Variants of a minibinder against a phage gp6-like connector protein

The target was the phage gp6-like head-tail connector protein from Rufibacter.

Target sequence: METQEKSLEELQEILAKLNLLKAEEAETASMLLAYLHNSLDVFKYMFRNGYTEEQPSHVINYCIMKLEFAKKQIENEEVEEGLAFTKSVIMFFIKETTLAELTEEPETF

Starting binder sequence: MSAREIEERFFKIVTQSPNPEAIVEGLEELLSKVEAEGSTGDSVNMQKEMIEELLEFYKEYIEEQAAAANN

Computed backbone of the complex, before any changes:
């Protein structure tokens, strides 16, 4: 429980840093690779420790695979595509986790 | 085997296998089949490299779990 909250917070922080990067700047590729590596570390940590009660290994394995694809894009100098894809994978995971929590406690008036 | 076929099998193995040992076994079999068929090309090589990266991760995890179980 505490582990998943810390992991989600770390992913949100990484996403905030990614949102500051501009694909046309020369140093973006190296900074993006560093942030991507940190993101992979978070997902691998969650896989080792179990993240959520809902199919966590399936979603986490998907994110790890997709981040490896993004890494190859960046290494092949497709920095704009890799940046967008990395952000999309992290946003997908955050949304999937948030949506699952919302559907369990719908508000009624 | 085309890069698209490799990606489809790769995705299924990673997301649908029951455990990390099955992932490793499936990825090793897939990689062996790609090599045996002589599949080549930049896209094929990219898929092979990603498969090798994930193999390393899941093998390391399996070794970590084996060490933890012996404690």
């Amino acid at each position: 429980m505490e582990t998943q909250e810390k992991s989600l917070e770390e992913l949100q922080e990484i996403l905030a840093k990614l949102n500051l990067l501009k694909a046309e700047e020369a140093e973006t590729a190296s900074m993006l690779l560093a942030y991507l590596h940190n993101s992979l570390d978070v997902f691998k940590y969650m896989f080792r420790n179990g993240y959520t009660e809902e199919q966590p290994s399936h979603v986490i394995n998907y994110c790890i695979m997709k981040l490896e694809f993004a890494k190859k894009q960046i290494e092949n100098e497709e920095v704009e595509e890799g940046l967008a894809f990395t952000k999309s994978v992290i946003m997908f995971f955050i949304k999937e986790t948030t949506l699952a929590e919302l559907t369990e406690e719908p508000e009624t008036f | 085997m085309s890069a698209r076929e490799i990606e489809e099998r790769f995705f299924k193995i990673v997301t649908q296998s029951p455990n990390p040992e099955a992932i490793v076994e499936g990825l090793e079999e897939l990689l062996s089949k790609v090599e045996a068929e002589g599949s080549t090309g930049d896209s094929v090589n990219m898929q092979k490299e990603m498969i090798e990266e994930l193999l390393e991760f899941y093998k390391e995890y399996i070794e970590e779990q084996a060490a933890a179980a012996n404690n």

Every structure and outcome here was predicted by a model, and none was checked by measurement.

The first trial changed the binder's isoleucine 23 to valine, and predicted affinity went down against the starting design, our initial reference. Ile23, in the second helix, had only grazed the target's Asn61. Valine is a carbon shorter and may have loosened the binder's own core, but the variant could not be placed reliably, and the contacts offered little explanation.

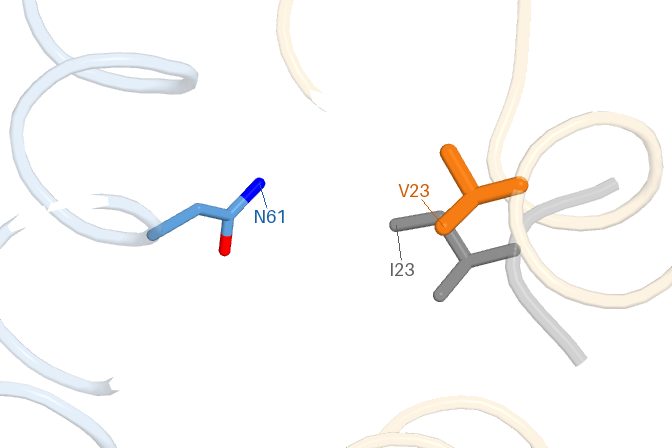
Isoleucine 23 to valine beside the target's Asn61, with the old side chain gray, the new one orange and target residues blue. Here and below, any dashes link polar atoms that lie close in one sampled model; some don't hold up in repeat predictions, and the text doesn't count them.

The next trial paired glutamate 53 to tryptophan with tyrosine 61 to isoleucine, and the prediction was a severe impairment. In the third helix, Glu53 had formed a salt bridge with the target's Lys71, despite the like-charged Glu68 nearby, while Tyr61 had rested on the target's Phe47 and Arg48. No dependable complex emerged. Losing the charge, adding bulk or removing the tyrosine ring could each have been responsible.

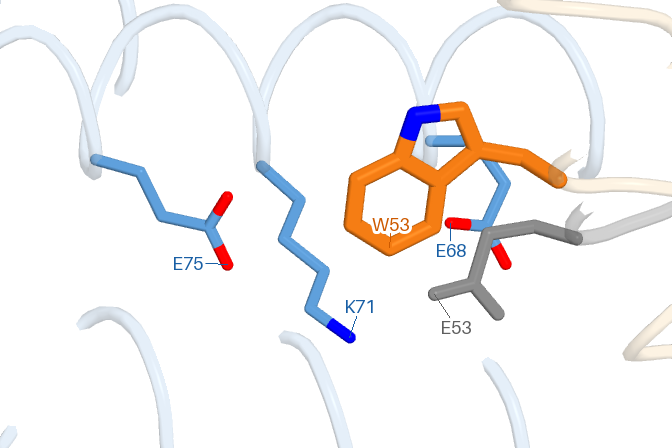
Glutamate 53 to tryptophan, with the target's Glu68, Lys71 and Glu75.

The glutamate 64 to isoleucine variant lost a great deal of predicted affinity. Glu64, late in the third helix, had paired with the target's Arg48. Isoleucine has no charge to offer an arginine, and although the variant's position was uncertain, the loss suggested that this salt bridge mattered.

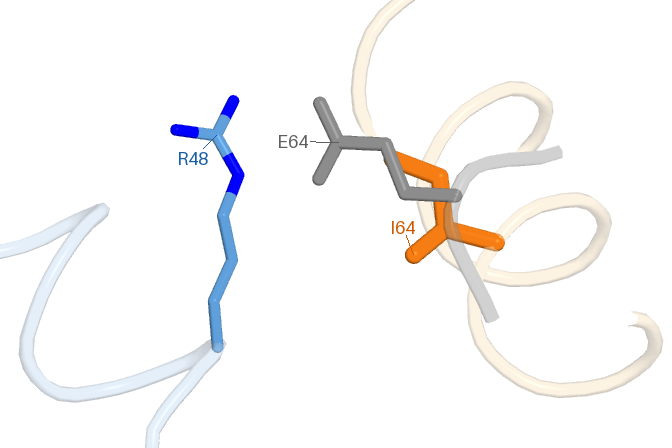
Glutamate 64 to isoleucine, beside the target's Arg48.

With methionine 50 to lysine, computed affinity was badly compromised. Met50, also in the third helix, had lain against the target's Phe69 and Lys72. The model found no convincing fit for the variant, plausibly because it brought a positive charge to a greasy spot beside a target lysine.

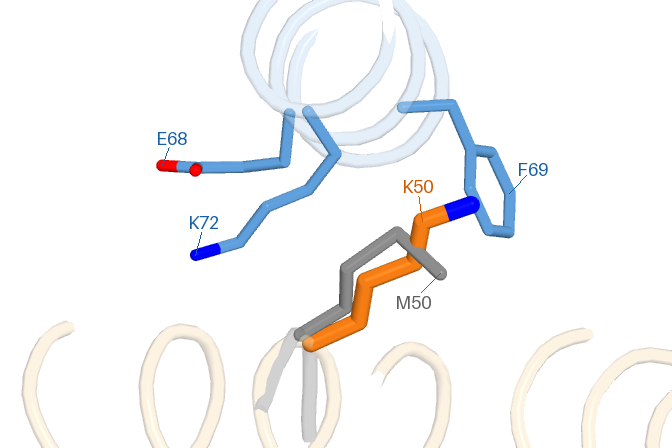
Methionine 50 to lysine, overlaid on the reference pose, with the target's Glu68, Phe69 and Lys72.

Then came methionine 46 to glutamine together with glutamate 53 to aspartate, and predicted affinity fell. These third-helix residues had touched the target's Lys72 and Lys71, respectively. Glutamine is more polar than methionine, and aspartate has less reach than glutamate, so either contact could have suffered. The new arrangement was unresolved, and neither mutation was tried alone.

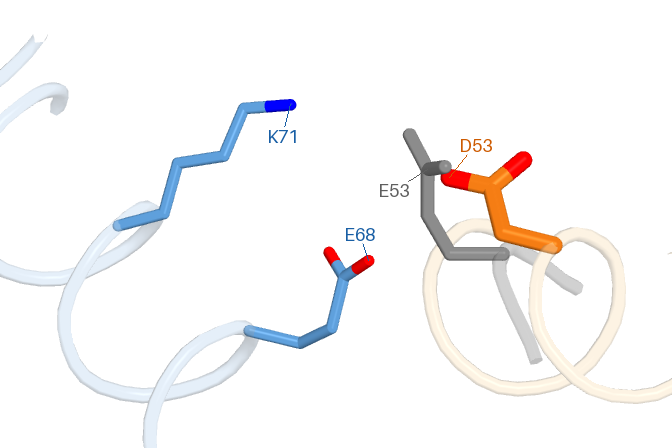
Glutamate 53 to aspartate, near the target's Glu68 and Lys71.

Methionine 50 to leucine, combined with tyrosine 58 to serine, was modelled as a major impairment. The binder's Tyr58 had reached from the third helix to the target's Phe47 and Asn61, hydrogen bonding to the latter. Serine is probably too small to do that job. Still, there was no trustworthy structure to inspect, and leucine may also have disturbed the packing on the target's Phe69 and Lys72.

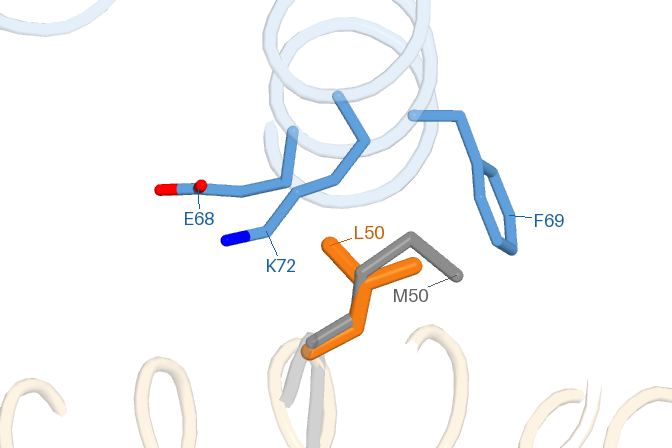
Methionine 50 to leucine, overlaid on the reference pose, with the target's Glu68, Phe69 and Lys72.

The phenylalanine 57 to histidine variant was predicted to lose much of its affinity. Phe57, in the third helix, had nestled among the target's Lys44, Phe47 and Ile64. Histidine keeps a ring, but a smaller, more polar one that presumably suited this patch poorly. Where it would sit remained unclear.

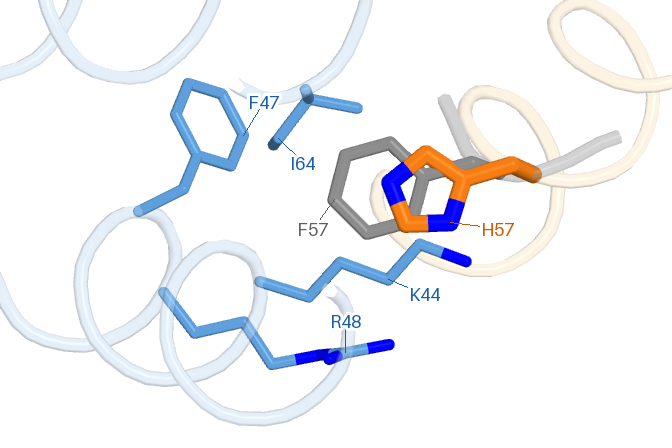
Phenylalanine 57 to histidine, overlaid on the reference pose, among the target's Lys44, Phe47, Arg48 and Ile64.

Over in the first helix, valine 14 to threonine left expected affinity compromised. Val14 had pressed against the target's Asn61 and Met65. Notice that threonine has nearly the same shape, with a hydroxyl in place of a methyl. That pointed to polarity as the trouble, though the model gave no firm placement.

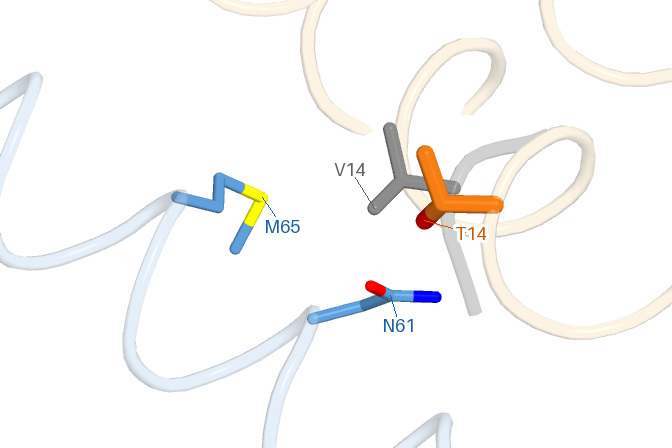
Valine 14 to threonine, beside the target's Asn61 and Met65.

At the same position, valine 14 to histidine also sent predicted affinity down. Again the new contacts could not be read, but a larger, polar ring may have fitted poorly where valine had met the target's Asn61 and Met65. The starting design remained the reference.

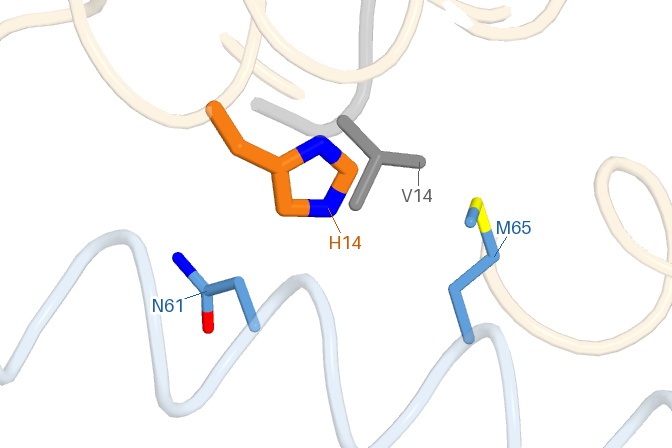
Valine 14 to histidine, beside the target's Asn61 and Met65.

The following trial joined aspartate 42 to lysine with methionine 50 to valine, both in the third helix, and the prediction was a large improvement. Position 42 had no consistent target contact before or after. Val50 kept methionine's contact with the target's Phe69 and touched Glu68 instead of Lys72. Elsewhere, the binder's Glu7 gained a salt bridge to the target's Lys66 and its Gln47 reached Phe69, while its Glu53 let go of Lys71. The smaller valine may have let the helices settle differently, but the charge reversal could also have contributed. Both mutations entered the reference.

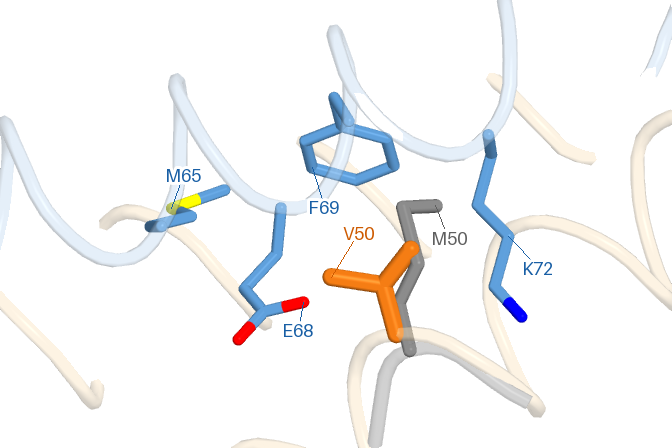
Methionine 50 to valine, with the target's Met65, Glu68, Phe69 and Lys72.

On that background, the phenylalanine 57 to tyrosine variant suffered a steep loss of computed affinity. Tyr57 still touched the target's Lys44, Phe47 and Arg48, and even hydrogen bonded to the Lys44 backbone, but it no longer reached Ile64. Other losses included the salt bridge from the binder's Glu60 to the target's Arg48. Together with the histidine result, this suggested a preference for a wholly nonpolar ring.

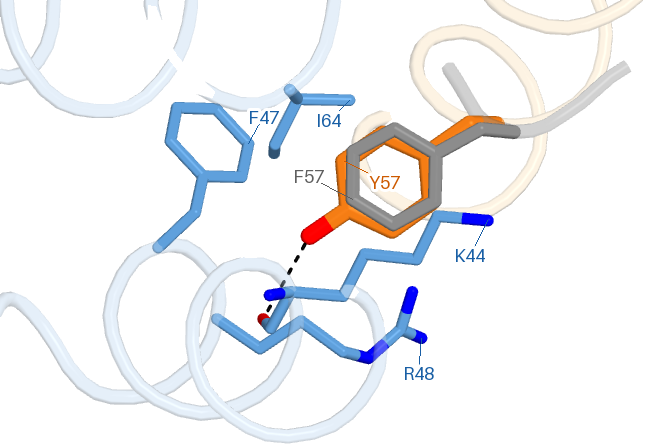
Phenylalanine 57 to tyrosine, among the target's Lys44, Phe47, Arg48 and Ile64.

For phenylalanine 10 to methionine, in the first helix, predicted affinity was improved. Phe10 had touched the target's Met65 and Phe69, whereas Met10 kept only Met65, so the local contacts did not explain the gain. Further off, the binder's Val14 gained a backbone hydrogen bond to the target's Asn61, its Lys42 paired with Glu78, and its Met46 reached Gln73, while its Thr15 left Tyr62 and its Leu54 left Glu68. Perhaps the flexible side chain allowed a better overall seating. This became the reference.

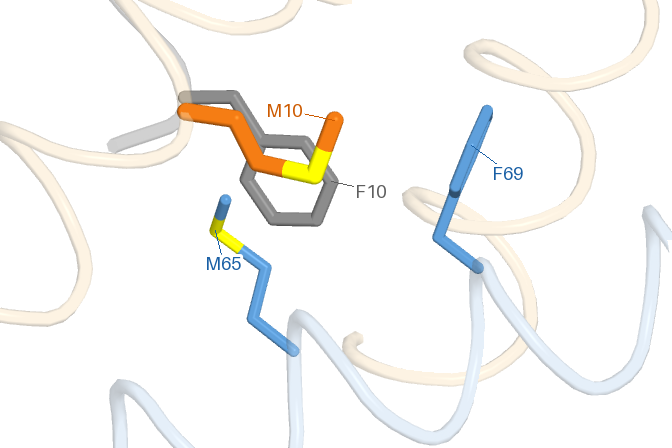
Phenylalanine 10 to methionine, with the target's Met65 and Phe69.

Proline 20 to alanine came out of the model as a probable wash. Pro20, in the second helix, had just brushed the target's Phe47, and alanine made no lasting contact, so little seemed to be at stake. The reference kept its proline.

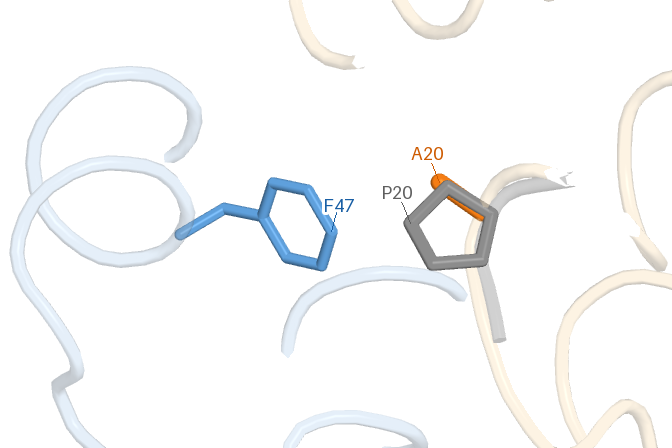
Proline 20 to alanine, near the target's Phe47.

The variant carrying phenylalanine 11 to glutamate and glycine 41 to glutamate gained predicted affinity. In the first helix, Glu11 preserved phenylalanine's packing against the target's Tyr62 and Met65 and added a salt bridge to Lys66. The binder's Thr15 also returned to Tyr62. Position 41, in a loop, had no stable target partner either way. The new charge pair was a tempting explanation, but the mutations were never separated, and both were carried forward.

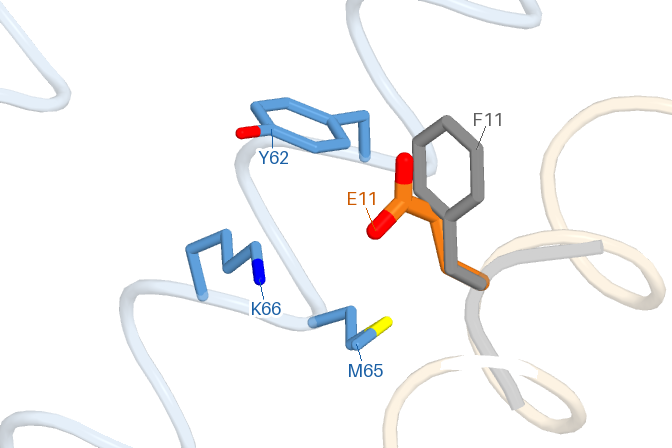
Phenylalanine 11 to glutamate, with the target's Tyr62, Met65 and Lys66.

With glutamate 49 to aspartate, in the third helix, expected affinity was essentially unaltered. The shorter side chain still touched the target's Lys72 but gave up glutamate's salt bridge to it. That bridge apparently contributed little, perhaps because the binder's Glu53 also paired with this lysine in the reference, which stayed as it was.

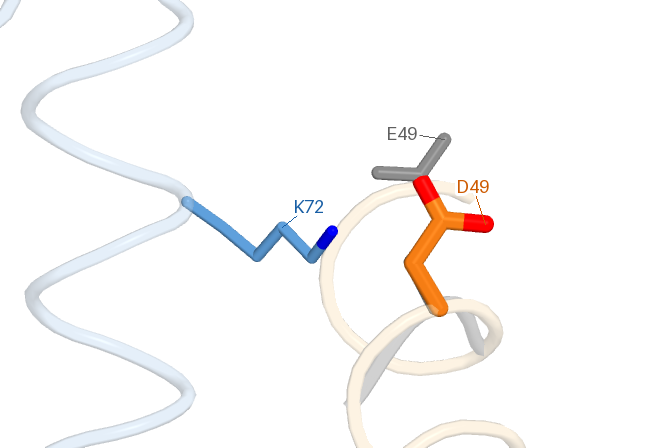
Glutamate 49 to aspartate, beside the target's Lys72.

Back in the first helix, valine 14 to glutamine brought predicted affinity down. Gln14 kept the backbone hydrogen bond to the target's Asn61 and the contact with Met65, but exchanged valine's packing on Asn61 for a hydrogen bond to that residue's backbone. The binder's Thr15 and Leu54 also parted from the target's Tyr62 and Ile64, respectively. As with threonine and histidine, a polar group seemed a poor substitute for compact, nonpolar packing, and valine stayed.

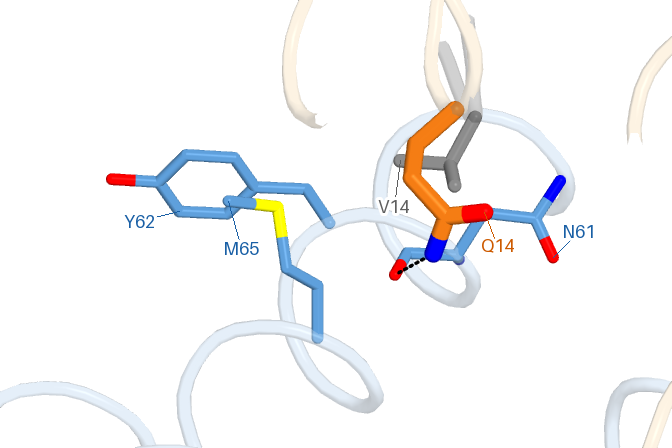
Valine 14 to glutamine, with the target's Asn61, Tyr62 and Met65.

So the best design carried phenylalanine 10 to methionine, phenylalanine 11 to glutamate, glycine 41 to glutamate, aspartate 42 to lysine and methionine 50 to valine. Its predicted binding ranked far above that of the start, and its interface was modelled with confidence.

Final binder sequence: MSAREIEERMEKIVTQSPNPEAIVEGLEELLSKVEAEGSTEKSVNMQKEVIEELLEFYKEYIEEQAAAANN

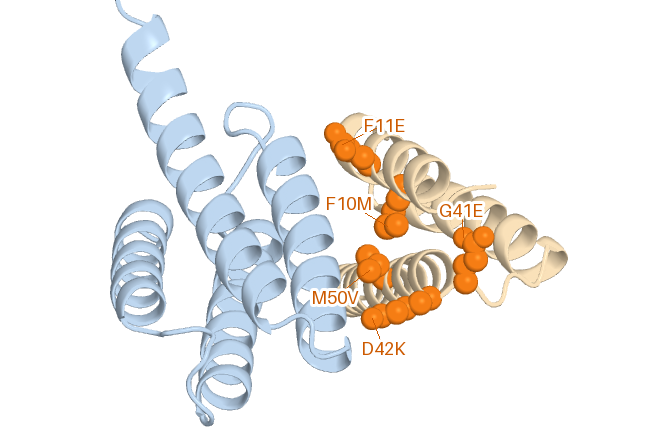
The whole final complex, with the target pale blue, the binder pale orange and the side chains that differ from the start as orange spheres.

What, then, did this target want from a binder? The predictions favored nonpolar packing from the first and third helices. That meant a compact valine at binder position 14 against the target's Asn61 and Met65, and phenylalanine at 57 against its Phe47 and Ile64. Methionine was preferred to phenylalanine at binder position 10. Valine at 50, against the target's Phe69, and tyrosines at 58 and 61, around its Phe47, also belonged to the favored pattern, though their support came from paired mutations.

Around that packing, the predictions favored complementary charges, most clearly the binder's Glu64 facing the target's Arg48. The best design also offered Glu60 to that arginine, Glu7 and Glu11 to the target's Lys66, and Lys42 to its Glu78. The things to avoid were lysine at binder position 50, loss of the acid at 64, and polar groups at 14 or 57, even when they brought a new hydrogen bond.